User: How can a small protein grip a helical surface where small residues and nonpolar patches lie among charged side chains? The target is a HEAT repeat protein from Micromonospora, possibly a single domain.

Target: MMWTACLVMAKHGGDSDLPALLAGWDWLDRRTEDRCGYDDLAEGIARIGGPAAQTAVPRLRRAWFSPHTFERAAYLRAVTALDPGNTDSLLTEGLWDCESDVRQFAAEHVPLDDSTRKQLSYLRDDPMETPEVRATAAARLS

Starting minibinder: MEEIRLPSAEELREMSLEELIAVGDEMYHYAREAVIQGINVDEYFLRLYSVVGELGIDKEEFEDKLFEKVDRR

Predicted structure:
């Protein structure tokens, strides 16, 4: 665990803590050893919200685009909360993600059109899919 | 920025809950600026939380009261 102070701020902080949280994110980016803690920062920044938190959106989109982390659900949730008008492509991509948490969130939030309805039908009808994702996809199609 | 004095674990163990919350509030405001400047302040939090745990104070109760105070500033 990298920064106890940063984790406390991510869990409990407010607007006044956003500069520190962003500094913590940039500090993680400079590390070469451990990459844990990004999901906690993403969740905290998204929880606080507002114009200052929205400045984190490029960081979150970069983290999503780099597929070496299993924390993609936290980034998708955070971007969707902070920049909701600009997440359609991420949500559509998320329907096929390897992480079930990502697929479930994407299934719940993706805009419905002919293409996404087909993707949701695949999820609903896939016997290898998790019960939670299948139920979410079925609900969206009903 | 000027470093604040961190009470020793012995000093913290003799404090009331209200005094521990006041220390936490002071530490938090210092930490807000310290983190931005790249100053490591984890010892401040680790010592405080360790003593809170040793005294049997519920961590969630402590944090609820601490952040009620922090948010009033």
């Amino acid at each position: 665990m990298m920064w106890t102070a940063c984790l406390v701020m991510a869990k409990h902080g407010g607007d006044s803590d956003l500069p520190a949280l962003l500094a913590g994110w940039d500090w993680l980016d400079r590390r070469t050893e451990d990459r844990c803690g990004y999901d906690d920062l993403a969740e905290g920044i998204a929880r606080i919200g507002g114009p200052a938190a929205q400045t984190a959106v490029p960081r979150l989109r970069r983290a999503w685009f780099s597929p070496h982390t299993f924390e993609r659900a936290a980034y998708l949730r955070a971007v969707t909360a902070l920049d909701p008008g600009n997440t359609d492509s991420l949500l559509t991509e998320g329907l096929w993600d390897c992480e079930s948490d990502v697929r479930q969130f994407a299934a719940e939030h993706v805009p419905l059109d002919d293409s996404t309805r087909k993707q949701l039908s695949y999820l609903r009808d896939d016997p290898m899919e998790t019960p939670e994702v299948r139920a979410t996809a079925a609900a969206r199609l009903s | 920025m000027e470093e604040i004095r961190l009470p020793s674990a012995e000093e913290l163990r003799e404090m009331s809950l209200e005094e521990l919350i006041a220390v936490g509030d002071e530490m938090y405001h210092y930490a807000r600026e310290a983190v931005i400047q790249g100053i490591n302040v984890d010892e401040y939090f680790l010592r405080l939380y360790s003593v809170v745990g040793e005294l049997g104070i519920d961590k969630e109760e402590f944090e609820d009261k601490l952040f009620e105070k922090v948010d009033r500033r």

Reply: It has to fit the nonpolar patches while giving polar groups partners. Every structure here, and every verdict on binding, is computed rather than measured.

At the start, the binder's second helix sets Tyr28 and Arg32 against target Asp17, and Val35 and Ile36 against target Ala20. A loop carrying Asp42 and Phe45 meets target Trp3 to Val8. The third helix adds Leu46 and Tyr49, while the fourth brings Glu63 and Phe67 to target His12. Substitutions are always in the binder, each design being built on the incumbent, the best so far.

User: Would Ile36→Met/Leu46→Gln/Tyr49→Leu make binding worse or better?

Reply: Much worse, by prediction. Met36 still meets target Pro19 and Ala20, and Gln46 trades packing on target Thr4 for a hydrogen bond. Leu49 loses the tyrosine's contact with target Val8, a plausible cost that a new salt bridge from Glu63 to target Lys11 does not offset.

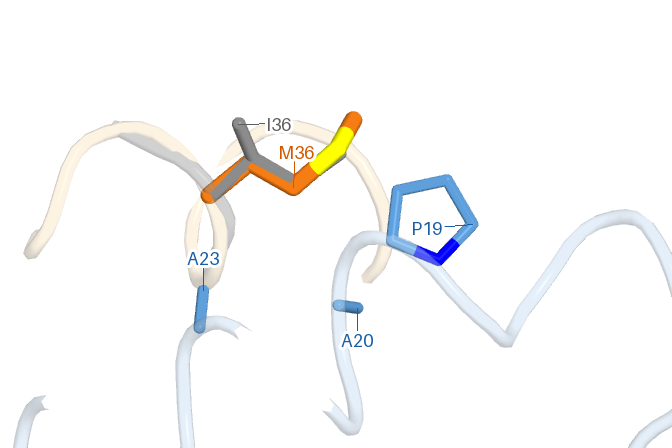
Ile36→Met near target Pro19, Ala20 and Ala23, with the old side chain gray, the new orange and target residues blue. These views use one predicted model apiece and draw its polar contacts as dashes; a bond that most other predictions lack is treated as absent in the text.

User: Does Arg32→Ala/Asp42→Ile retain, exceed or fall short of the incumbent's binding?

Reply: It is predicted to fall far short, with no reliable placement on the target. Alanine cannot make Arg32's salt bridge to target Asp17, and isoleucine's side chain cannot replace Asp42's hydrogen bonds to the backbone of target Thr4 and Ala5.

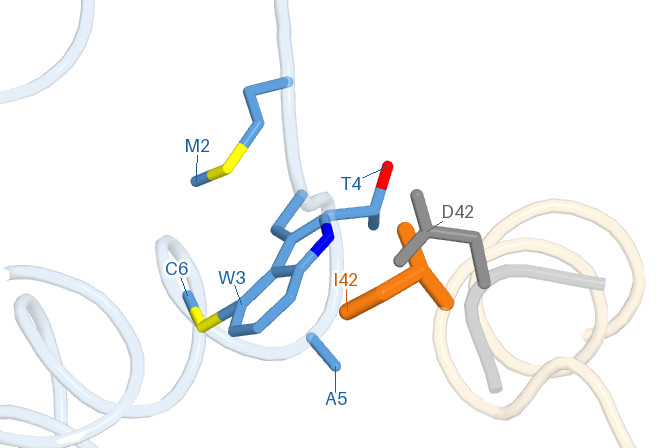
Asp42→Ile, overlaid on the earlier pose, beside target Trp3, Thr4 and Ala5.

User: Does Arg32→Ser/Phe67→Tyr reduce binding?

Reply: Yes, sharply in the model, and the pose becomes uncertain. Serine lacks arginine's reach and charge, while tyrosine adds a hydroxyl where Phe67 lies against target Val8 and His12. Either could be responsible.

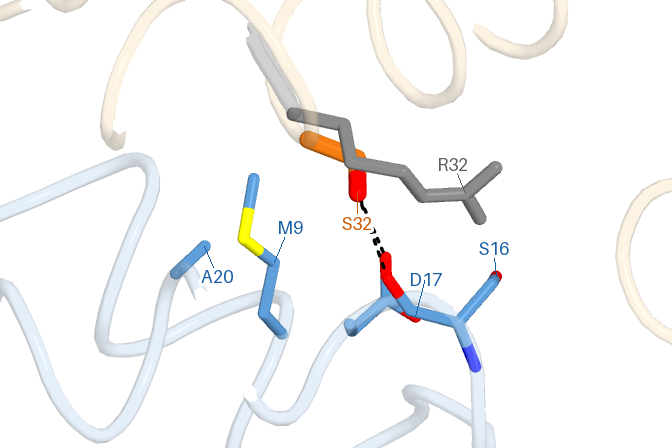
Arg32→Ser near target Ser16 and Asp17.

User: Would Ile36→Thr/Phe45→Leu weaken or strengthen binding?

Reply: The prediction is weaker binding. Thr36 keeps target Pro19 and Ala20 but offers less nonpolar surface. Leu45 touches target Thr4 and Ala5, whereas the ring touched Ala5 and Val8, and Val35 loses target Trp3. Poorer packing may outweigh new loop contacts with the target's N-terminus.

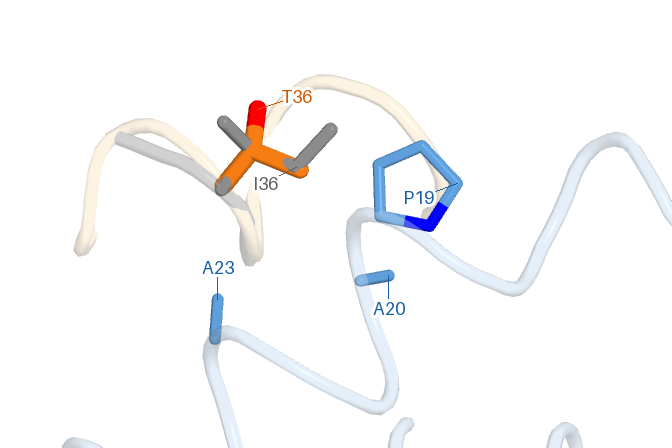
Ile36→Thr near target Pro19, Ala20 and Ala23.

User: How does Ala31→Gln/Phe67→Tyr compare with the incumbent?

Reply: It falls far short computationally, and no clear binding mode emerges. Ala31 only grazes target Met9, so glutamine may crowd that spot. Tyr67 again features in a large loss, though never alone.

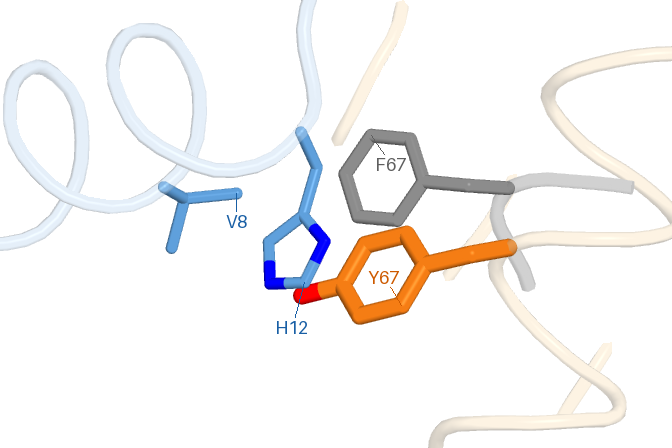
Phe67→Tyr near target Val8 and His12.

User: Does His29→Leu/Asp42→Glu lower binding?

Reply: No, predicted binding rises, making this the incumbent. Position 29 has no lasting target contact before or after. The longer Glu42 hydrogen-bonds to both backbone and side chain of target Thr4, giving up Trp3 and Ala5. Tyr28 gains target Val8 and Asn40 gains target Met1, while Val35 and Leu46 lose contacts. The adjusted fit may help, but so might leucine's preference for helices.

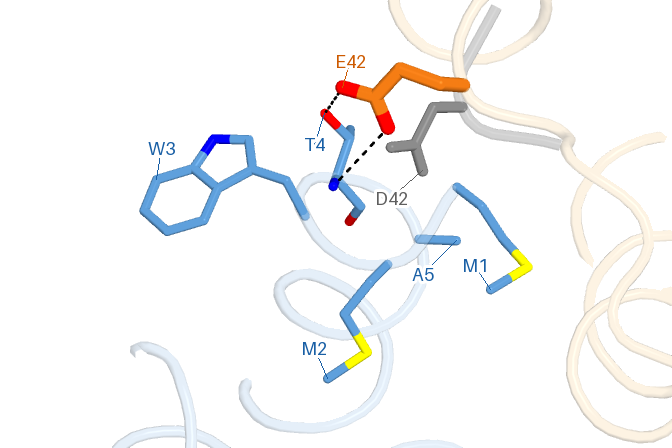
Asp42→Glu beside target Trp3, Thr4 and Ala5.

User: Would Val35→Ile/Phe67→Met be worse or better?

Reply: Better in the model, and both carry forward. Ile35 keeps target Cys6 and Ala20 and adds Met9, so its extra carbon plausibly fills a nonpolar hollow. Met67 keeps target His12 but loses Val8, suggesting that a ring is unnecessary there.

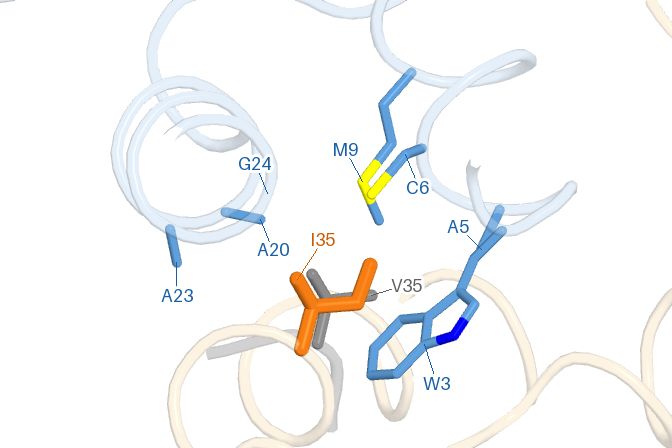
Val35→Ile among target Cys6, Met9 and Ala20.

User: Does Glu14→Lys/Lys65→Arg match, exceed or trail the incumbent?

Reply: It roughly matches its predicted binding, so the incumbent stays. Neither position engages the target before or after, which probably explains why even a charge reversal passes unnoticed.

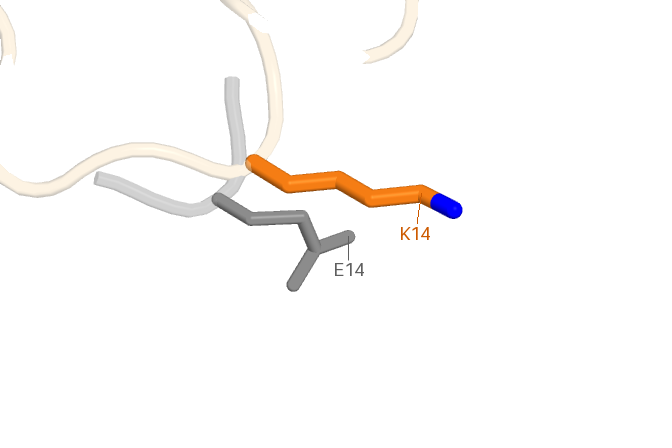
Glu14→Lys, with no target residue close enough to draw.

User: Does Asp25→Ala/Asn40→Asp reduce binding?

Reply: No, computed binding holds, and neither substitution is adopted. Position 25 makes no steady contact either way. Nor does position 40, whose earlier touch on target Met1 has not persisted in the incumbent.

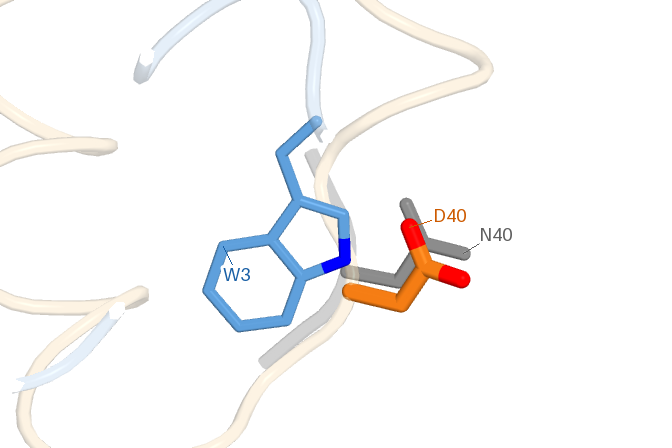
Asn40→Asp near target Trp3.

User: Would Tyr28→Gln/Ile39→Leu hurt or help?

Reply: It is expected to hurt greatly. Tyr28 packs against target Val8, Met9 and Asp17 and hydrogen-bonds to Asp17, whereas Gln28 touches only Ala5 and Val8. Leu39 merely brushes target Met2. Ile35 also loses target Met9, and Asp71 replaces Glu63 in hydrogen-bonding to target His12, suggesting that the tyrosine helps position the whole interface.

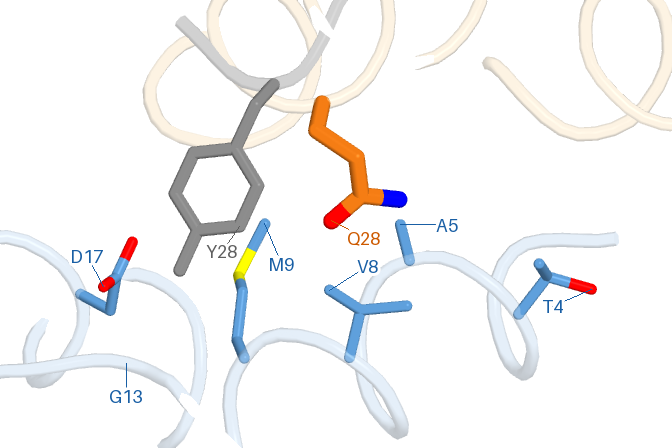
Tyr28→Gln near target Val8, Met9 and Asp17.

User: Where does Leu46→His/Tyr49→Arg stand against the incumbent?

Reply: Far below it in predicted binding. His46 loses leucine's faint contact with target Thr4, and Arg49 only skims target Thr4 and Val8, where tyrosine sat firmly. A flexible, charged chain probably covers this patch poorly.

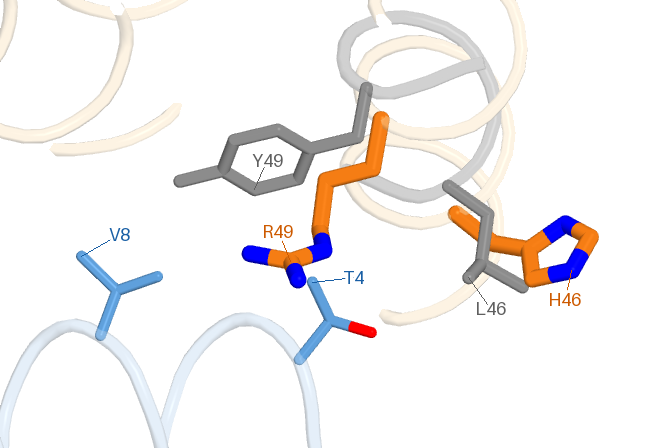
Tyr49→Arg and Leu46→His near target Thr4 and Val8.

User: Does Ile35→Val/Val41→Tyr weaken binding?

Reply: Yes, the computed drop is large. Val35 keeps target Ala20 and picks up Met1 but loses Cys6 and Met9. Tyr41 meets target Met2 instead of lightly touching Ala5. This fits a preference for isoleucine at 35, although the bulky tyrosine may also disturb the loop.

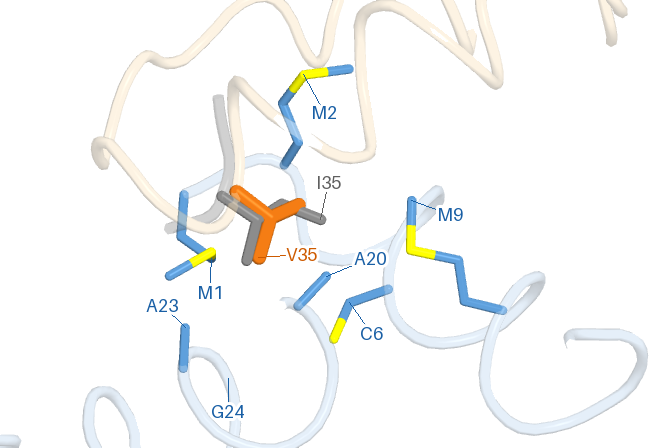
Ile35→Val near target Cys6, Met9 and Ala20.

User: Would Ile21→Ala/Asn40→Asp/Glu42→Tyr be worse or better?

Reply: Better, by prediction, so it becomes the incumbent. Position 21 stays out of contact. Tyr42 gives up the hydrogen bonds to target Thr4 and rests against target Trp3, as Asp40 and Val41 now do, while Ile35 gains target Ala23. Enclosing the tryptophan's broad ring is a likely benefit. Asp40 came earlier without a gain, which points toward Tyr42 without isolating it.

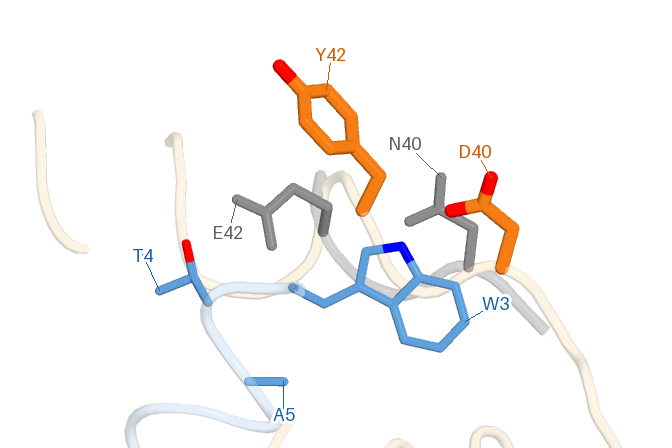
Glu42→Tyr and Asn40→Asp near target Trp3, Thr4 and Ala5.

User: Does Arg32→Asn/Ile39→Tyr/Glu63→Arg retain, exceed or fall short of that binding?

Reply: It falls far short in the model, which cannot settle on a pose. Asn32 lacks the charge that pairs with target Asp17, and Arg63 puts positive charge where glutamate pairs with target Lys11 and hydrogen-bonds to His12. Tyr39 adds bulk where isoleucine just reaches target Trp3.

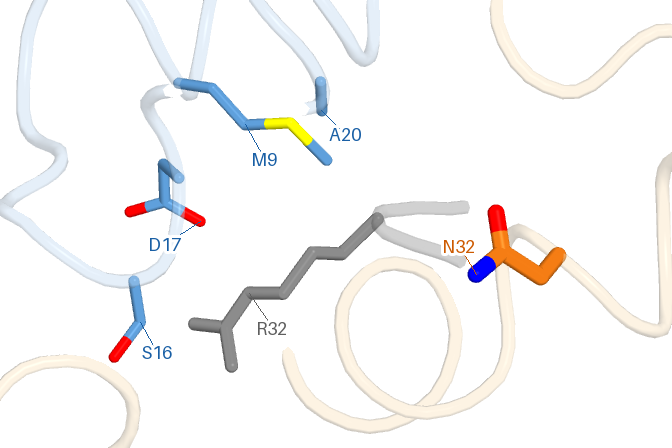
Arg32→Asn, overlaid on the earlier pose, near target Ser16 and Asp17.

User: Does Ile36→Phe/Glu60→Lys/Met67→Gln reduce binding?

Reply: Yes, predicted binding drops steeply, and the docking is uncertain. Phe36 may be too large for isoleucine's place on target Pro19 and Ala20. Lys60 could repel target Lys11, which Glu60 grazes, and Gln67 makes the partner of target His12 polar.

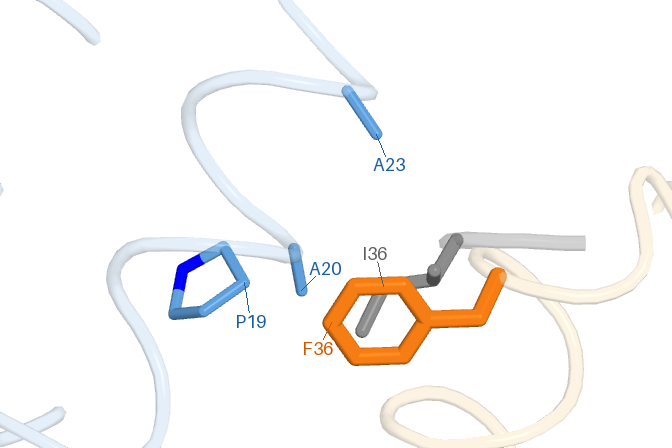
Ile36→Phe near target Pro19, Ala20 and Ala23.

User: Would Asp40→Thr/Phe45→Leu make binding worse or better?

Reply: Much worse computationally, with no dependable arrangement. Asp40 lies against target Trp3 and Phe45 against target Thr4 and Ala5, so both changes could unsettle the loop. Leu45 also appeared in an earlier loss, hinting that the ring matters.

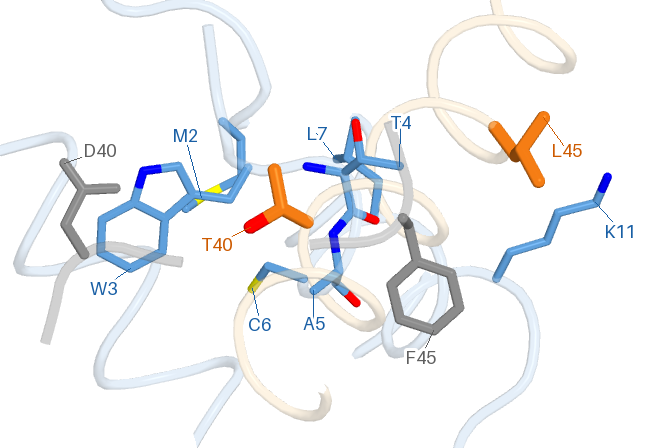
Phe45→Leu and Asp40→Thr, overlaid on the earlier pose, near target Trp3, Thr4 and Ala5.

User: Which design is best overall?

Reply: The one carrying Ile21→Ala/His29→Leu/Val35→Ile/Asn40→Asp/Asp42→Tyr/Phe67→Met. It is predicted to bind far better than the start, with a confidently modelled interface.

Final sequence: MEEIRLPSAEELREMSLEELAAVGDEMYLYAREAIIQGIDVYEYFLRLYSVVGELGIDKEEFEDKLMEKVDRR

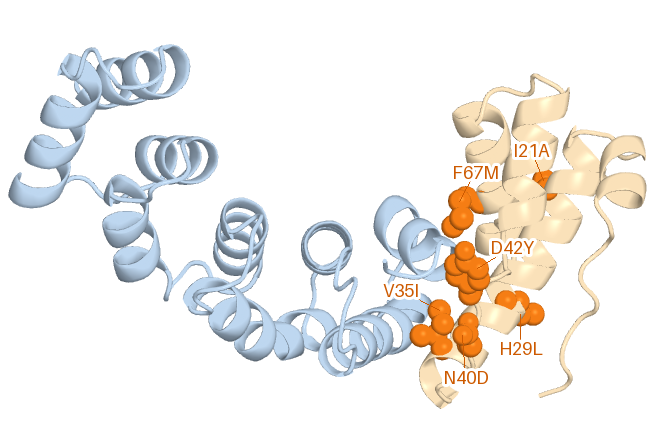
The final complex, target pale blue and binder pale orange, with side chains that differ from the start as orange spheres.

User: What does this target want from a binder?

Reply: The predictions favor nonpolar packing flanked by matched charges. Binder Ile35 fills the space among target Trp3, Cys6, Met9, Ala20 and Ala23, with Ile36 covering Pro19 and Ala20. Aromatic Phe45 and Tyr49 cover target Thr4, Ala5 and Val8, while Asp40, Val41 and Tyr42 gather around target Trp3. Target Asp17 takes a hydrogen bond from Tyr28 and positive charge from Arg32. Acidic Glu63 serves target Lys11 and His12, and nonpolar Met67 rests on His12.

The predictions argue against shortening Arg32, removing the rings at 28, 45 or 49, replacing Ile36, adding polar groups at 67, or putting positive charge near target Lys11. Because substitutions came in groups, each of these preferences remains an inference.